The starting design is a 91-residue minibinder that rests its first two helices against an HTH araC/xylS-type domain-containing protein from Pseudomonadota. All structures and binding effects here come from computation, not measurement, and may be mistaken.

Target sequence: MIRFINCFRRRADVSPEEFRRHWSDPQFAALVERIVKATGAKRSTRNLSLQLPDINERLMQERGQEEPFDAVLEYWWDNARDLMAALGSPEGEKLLAEMRRLQESFVDFPRSRAFFTEAN

Starting binder: SYHEIYEKLSKKFEKALEKMLERVELTEEEASRVENVAYIILFRLYLYAKALAEKGYTDEEIAEKAEELYERILEEVERVVEEEARRHARR

A model of the two together, with the target as the first chain:
Amino acid sequence: MIRFINCFRRRADVSPEEFRRHWSDPQFAALVERIVKATGAKRSTRNLSLQLPDINERLMQERGQEEPFDAVLEYWWDNARDLMAALGSPEGEKLLAEMRRLQESFVDFPRSRAFFTEAN
Amino acid sequence: SYHEIYEKLSKKFEKALEKMLERVELTEEEASRVENVAYIILFRLYLYAKALAEKGYTDEEIAEKAEELYERILEEVERVVEEEARRHARR
């Protein structure tokens, strides 16, 4: 099983409340569902980080870590064959471009991270 | 188009990978893990073909260059399969 994990930070000019509105927008949810259908993902999750300012500040100072991420989007696939075929198709390219355009309004890409994991 | 080039080589790759896996003894889970790694490696072909198209190469030029990369990808994937088979044999 393959997982894609995308950790987002909000743009500096976007408040936590504004980020939450974008995150919860039905347009965003619908686009995630289109990607799930096009790629054959078995599961997806969209989770907002809890607003824990005192705990977050303590973790940053004690561990030398950067600010926590504002949200996490995850997808699960059984295999890479169908995923990679979908990503390399015209439809897959279009969907990912649409997602990027949607996210540009509230996501700070340079401070966000995305990566694939195997099932461990 | 570069999409068609990638799709065509991907179908060719599927058959080549099946033959590689037939030559080794792996559990279903081990074979599935190797297949996933193999298709992730193959995705480099799509990225390469797309980059060439963006630079203005013709479909014929892209296909030729993609074939060269495909052969290197086959060699890399074969090493991945053999490495997993060696780990399996030591268990």

From binder helix 1, Y2 and H3 hydrogen-bond to target E93, and H3 also leans on target S89 and P90. Binder Y6 lies over target G88 and hydrogen-bonds to the backbone of target M84, while binder E14 forms a salt bridge with target R81.

Binder helix 2 runs along the same face. Its N36 touches target I2 and A80 and hydrogen-bonds to the A80 backbone. Its Y39 covers target A80 and R81, and its I40 and F43 meet target M84, with F43 also reaching target L87. Binder Y46 sits against target G88 and hydrogen-bonds to target E93, which also pairs with binder K50.

Each round mutates the template, the best binder so far, and is compared with it.

Round 1 tries Y2H+Y6T+N36W. Predicted affinity class: compromised. The tryptophan spreads over target I2, W77 to A80 and L83, but lacks the asparagine's backbone hydrogen bond. Binder H2 only grazes target E93, T6 has no lasting contact, and Y46 loses E93 too. The added nonpolar surface seems not to repay these losses.

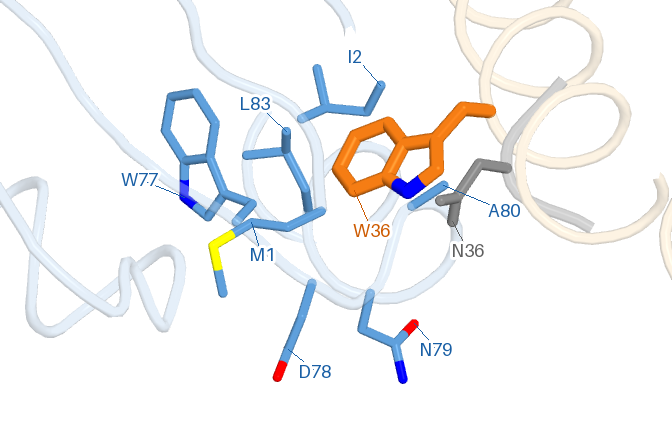
N36W beside target I2, W77, A80 and L83, with the old side chain gray, the new one orange and target residues blue. Only one of the repeated predictions is pictured each time, with dashes for its possible hydrogen bonds; the text follows the consensus of the predictions, so the two can differ.

Round 2 gives the Y6R+E14Q+R33H variant, a drop, as it is predicted to bind worse. Binder R6 still lies over target G88 but makes no bond to the M84 backbone, and neutral Q14 gives up the salt bridge to target R81. Binder H33 gains a hydrogen bond to target E118, which the arginine hardly reached. The helix 1 losses may outweigh that gain.

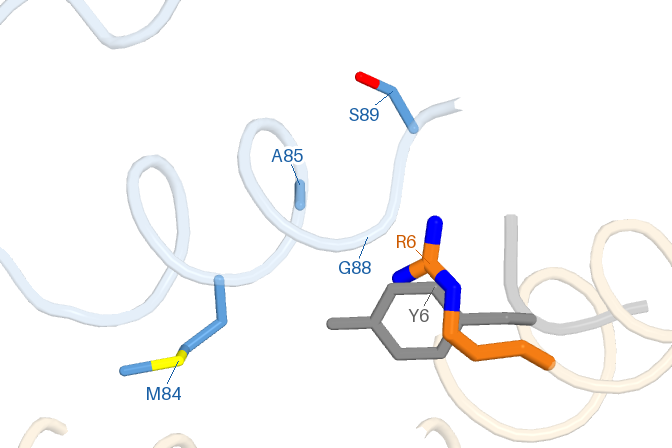
Y6R with target M84, A85, G88 and S89.

In round 3, Y6R+E14L+K50L will presumably bind far more weakly than the template. The variant cannot be placed reliably on the target, so its contacts are unknown. The mutations remove the tyrosine's hydroxyl and the charges that paired with target R81 and E93, plausibly too many polar anchors at once.

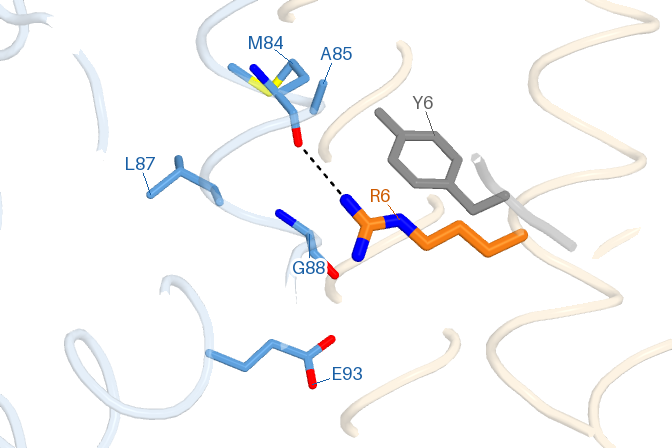
Y6R near target M84, L87, G88 and E93.

When round 4 introduces N36L+Y39K, predicted binding declines sharply. Again no trustworthy binding mode emerges. Leucine cannot supply the asparagine's side-chain hydrogen bond, and lysine would bring a positive charge next to target R81. Either could be responsible.

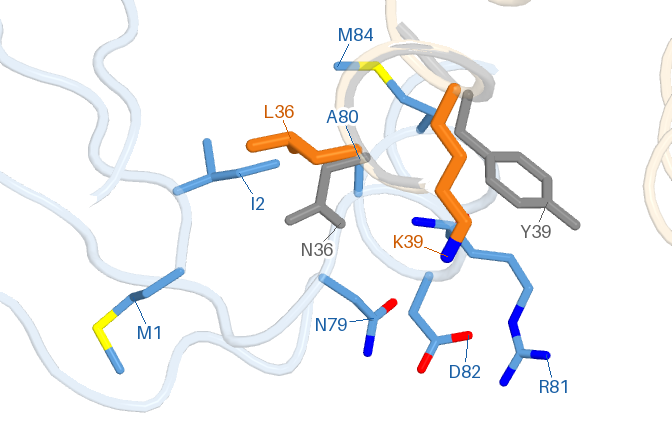
N36L+Y39K laid onto the earlier design's pose, near target I2, N79, A80 and R81.

Round 5 tests Y2R+Y39E, which is computed to be unfavorable for binding. Both new residues form salt bridges, R2 with target E93 and E39 with target R81. However, binder Y6 loses its backbone hydrogen bond and Y46 no longer nestles against target E93. Charge pairing at position 39 may be a poor substitute for a broad ring over target A80 and R81.

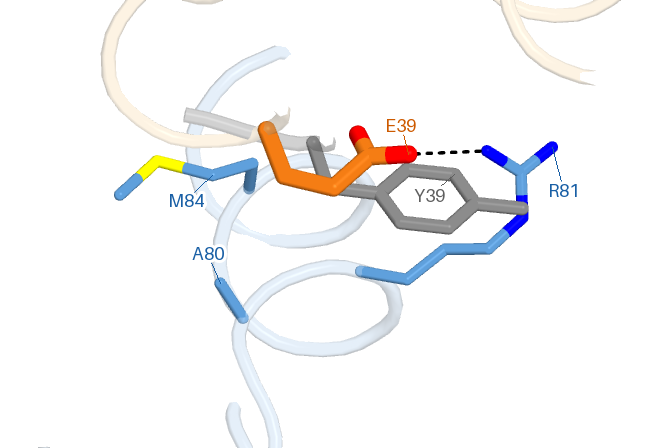
Y39E with target A80, R81 and M84.

Round 6 tries Y6H+Y46L. Predicted affinity class: severely compromised. Binder H6 makes no persistent contact, and L46 keeps target G88 but loses E93. Glycine has no side chain and leaves a flat patch that rings can cover. Both tyrosines did so while also making a hydrogen bond, which may explain the large cost of replacing them together.

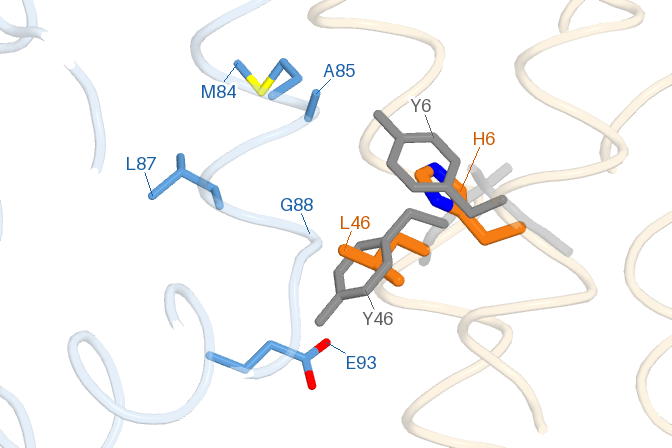
Y6H+Y46L around target M84, L87, G88 and E93.

Round 7 gives the Y2R+R33H variant, a keeper, predicted to bind better. Binder R2 replaces the tyrosine's hydrogen bond to target E93 with a salt bridge. Binder H33 settles against target E118 and hydrogen-bonds to it, while I40 extends its contacts to target A80 and F116. Each mutation appeared earlier in a losing variant, which suggests that their companions caused those setbacks, though the credit here cannot be divided. Both enter the template, in which binder N36 also bonds to target E118.

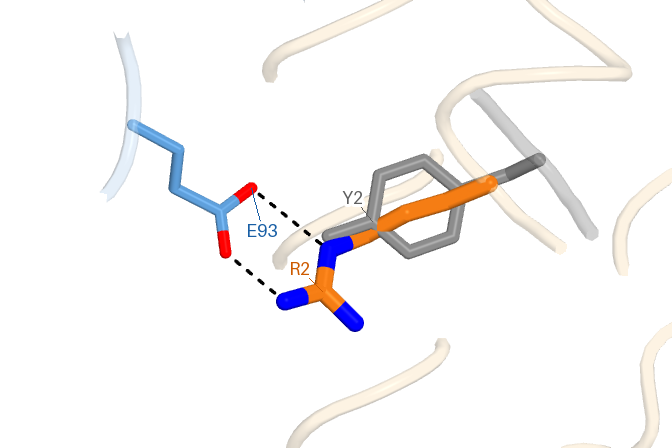
Y2R next to target E93.

In round 8, N36L+Y39E is expected to bind much more weakly than the new template. Binder L36 touches target I2 and E118 but loses the hydrogen bonds to E118 and the A80 backbone. Binder E39 again pairs with target R81, and S10 gains bonds to that arginine. Meanwhile binder Y6 loses its backbone bond and I40 withdraws from target A80 and F116. Extra bonds to the arginine apparently cannot offset the loosening elsewhere.

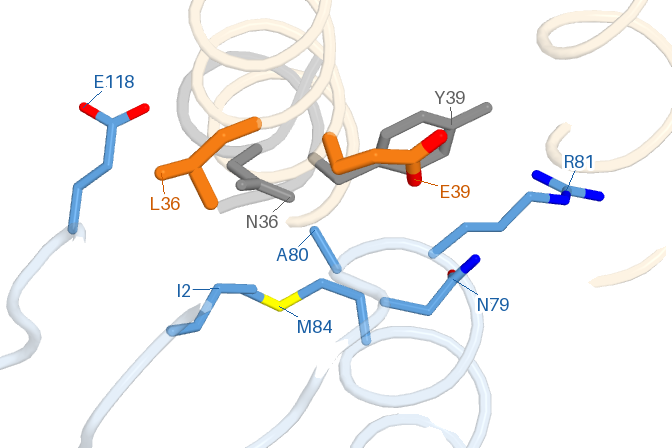
N36L+Y39E among target I2, A80, R81 and E118.

When round 9 introduces E14M+H33N+Y39F, modelled binding declines. Binder M14 rests against target R81 without a salt bridge, and N33 falls away from target E118. Binder F39 keeps the tyrosine's contacts with target A80 and R81, so the lost polar interactions are the likelier cause.

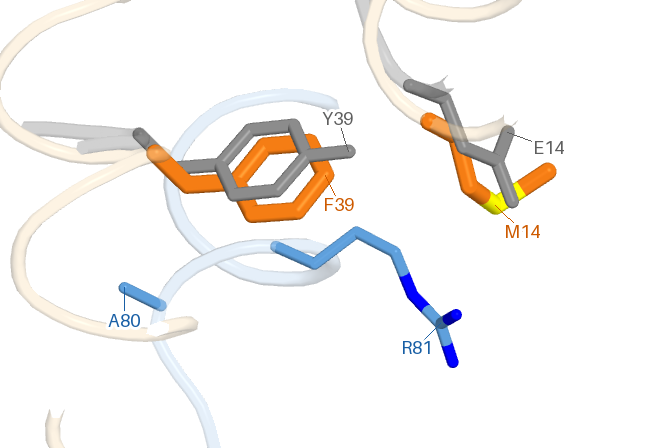
E14M and Y39F with target A80 and R81.

Round 10 tests H3S+Y39H, predicted to be strongly unfavorable. Binder S3 keeps target P90 and bonds to the G88 backbone, but gives up S89 and the hydrogen bond to E93. Binder H39 still meets target A80 and R81. Binder Y6 loses its backbone bond, and Y46 and K50 sit less snugly on target E93, suggesting a general weakening around that glutamate.

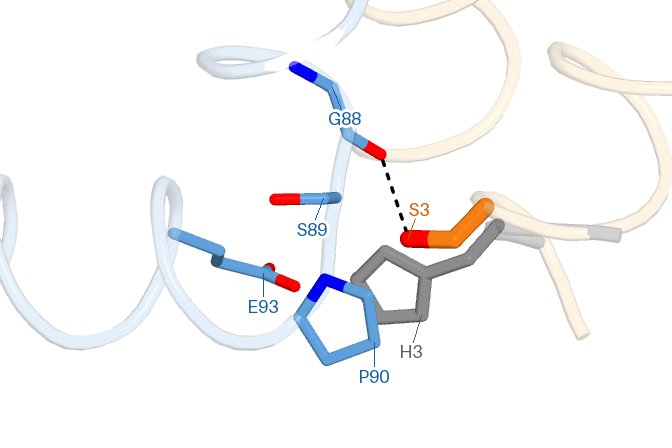
H3S with target G88, S89, P90 and E93.

Round 11 tries Y39N+I40V. Predicted affinity class: severely compromised. Binder N39 retains the tyrosine's partners, but V40 reaches only target M84, losing A80 and F116, and N36 slips off target I2. Shrinking two neighboring side chains probably leaves this largely nonpolar patch underfilled.

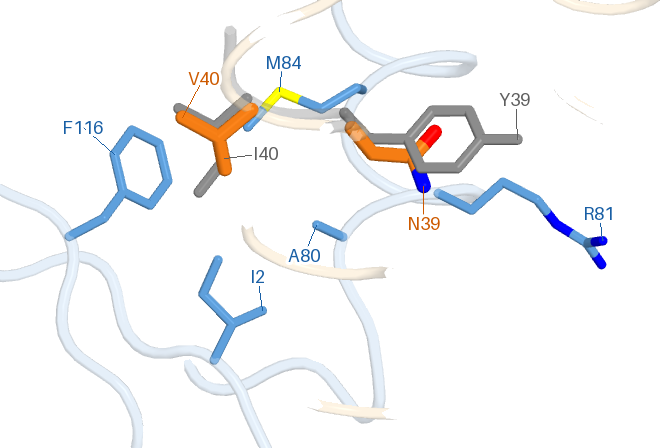
Y39N+I40V facing target I2, A80, R81, M84 and F116.

Round 12 gives the Y39H+Y46D variant, a drop, with far worse binding predicted. Binder H39 keeps target A80 and R81, whereas D46 merely brushes target L87 and G88 and has no bond to E93. Binder I40 also loses target F116. Aspartate is too short to cover the glycine patch, and its charge may be unwelcome near the glutamate.

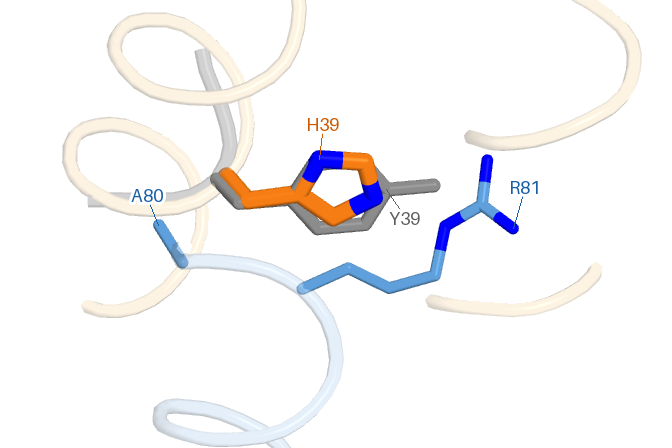
Y39H beside target A80 and R81.

In round 13, E35D+Y39F+I40L will presumably bind on par with the template. Binder D35 adds a salt bridge to target R81, where the glutamate had no stable contact. Binder F39 and L40 keep the partners of the residues they replace. The hydroxyl at position 39 therefore looks dispensable, although the new bridge could mask a small cost. The template stays unchanged.

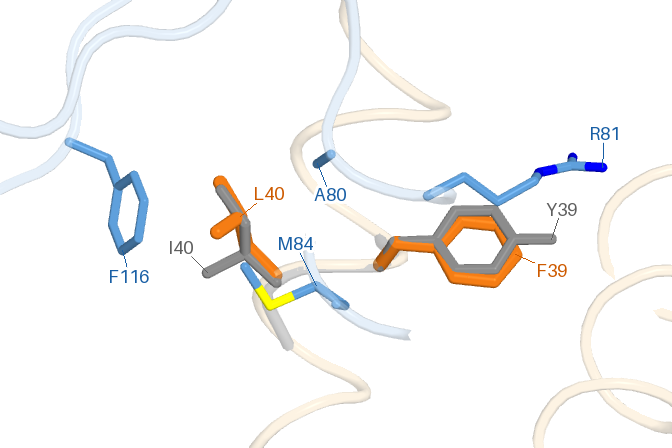
Y39F and I40L with target A80, R81, M84 and F116.

When round 14 introduces A31R+N36D+Y39N, predicted binding falls steeply. Binder position 31 makes no sustained contact before or after. Binder D36 keeps the bond to the target A80 backbone and touches target N79, but loses the bond to target E118, as expected when a donor amide becomes a carboxylate. Binder N39 again keeps its partners with a much smaller side chain. Both changes may contribute.

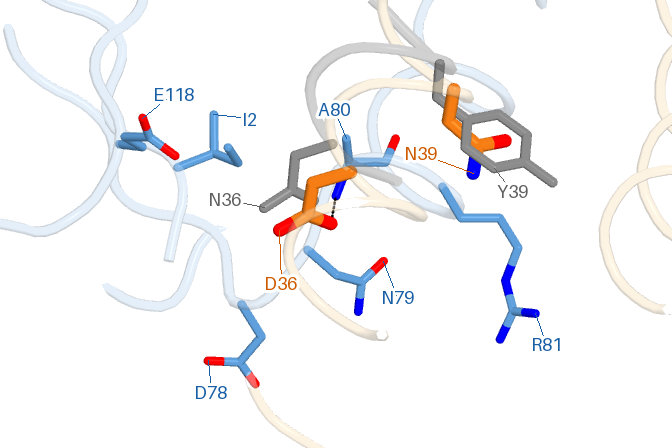
N36D and Y39N near target I2, N79, A80, R81 and E118.

Round 15 tests E14A+E29K+I40F, which is computed to be favorable for binding. Binder F40 keeps target A80, M84 and F116 and also reaches target I2, while K29 makes a new contact with target N120. Binder A14 gives up the salt bridge to target R81, so that bridge is not essential here, and Y46 eases off target E93 but keeps its hydrogen bond. Better filling of the nonpolar patch is a plausible source of the gain, though no variant isolates it. All three mutations join the template.

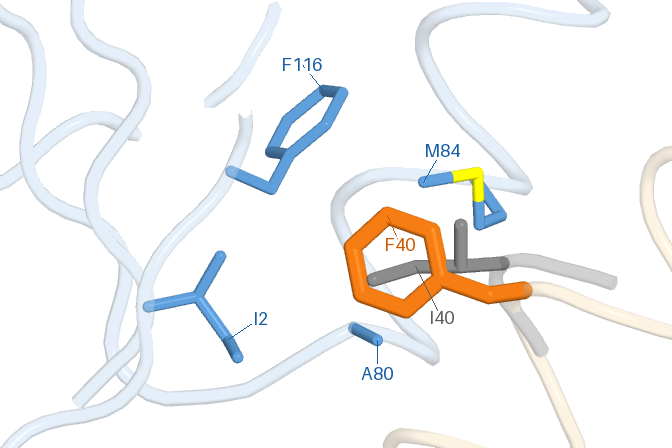
I40F among target I2, A80, M84 and F116.

Round 16 tries H33R+Y46I. Predicted affinity class: compromised. Binder R33 touches target E118 without the histidine's hydrogen bond, and I46 keeps target G88 but cannot bond to E93. Binder K29, N36 and K50 also lose interactions with target N120, E118 and E93, respectively. The grip on both glutamates appears to suffer.

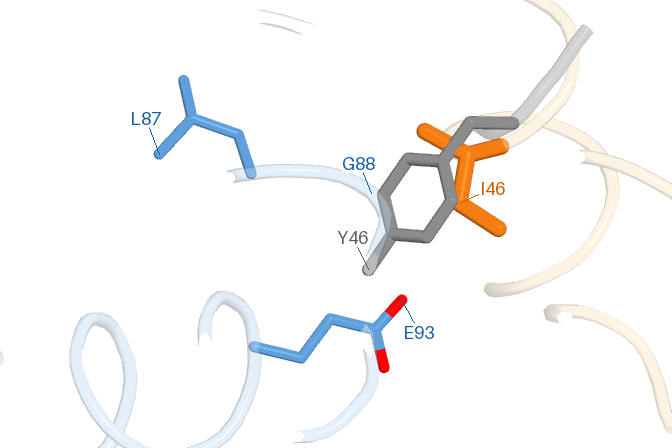
Y46I with target L87, G88 and E93.

The best design overall is the round 15 template, carrying Y2R+E14A+E29K+R33H+I40F. Its interface is modelled with confidence, and it is predicted to bind far better than the start.

Final binder: SRHEIYEKLSKKFAKALEKMLERVELTEKEASHVENVAYFILFRLYLYAKALAEKGYTDEEIAEKAEELYERILEEVERVVEEEARRHARR

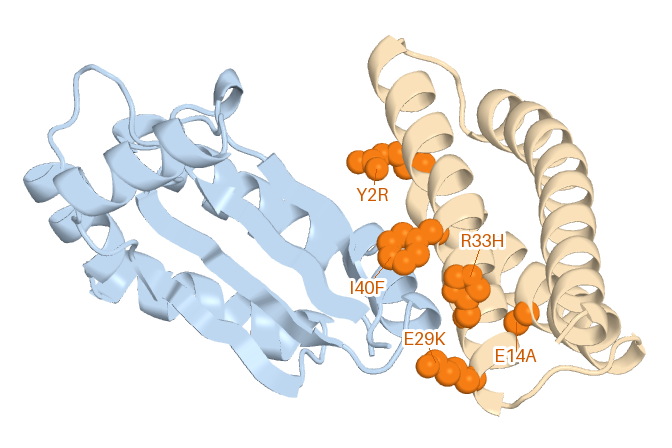
The whole final complex, with the target pale blue, the binder pale orange and side chains that differ from the start as orange spheres.

The predictions favor a binder with an aromatic center held between two target glutamates, though these preferences are inferred from mutations made in groups. In the center, binder F40 and F43 cover the nonpolar patch formed by target I2, A80, M84, L87 and F116. Position 40 seems to want bulk: leucine appears tolerated, while valine loses contacts. Position 39 favors tyrosine or phenylalanine over target A80 and R81. Every variant with a smaller polar or charged residue there fares worse, even when the partners stay the same.

At one end, target E93 favors donors and positive charge, supplied by binder R2, H3, Y46 and K50. Tyrosines suit binder positions 6 and 46, where they cover target G88 and hydrogen-bond to the target M84 backbone and E93. At the other end, target E118 favors binder H33 and N36, and that asparagine also bonds to the target A80 backbone. Binder K29 adds a peripheral contact with target N120.

The predictions argue against replacing either tyrosine over the glycine, putting a nonpolar or acidic residue at binder position 36, or shrinking the central side chains. Salt bridges to target R81 look optional, and not worth the loss of an aromatic ring.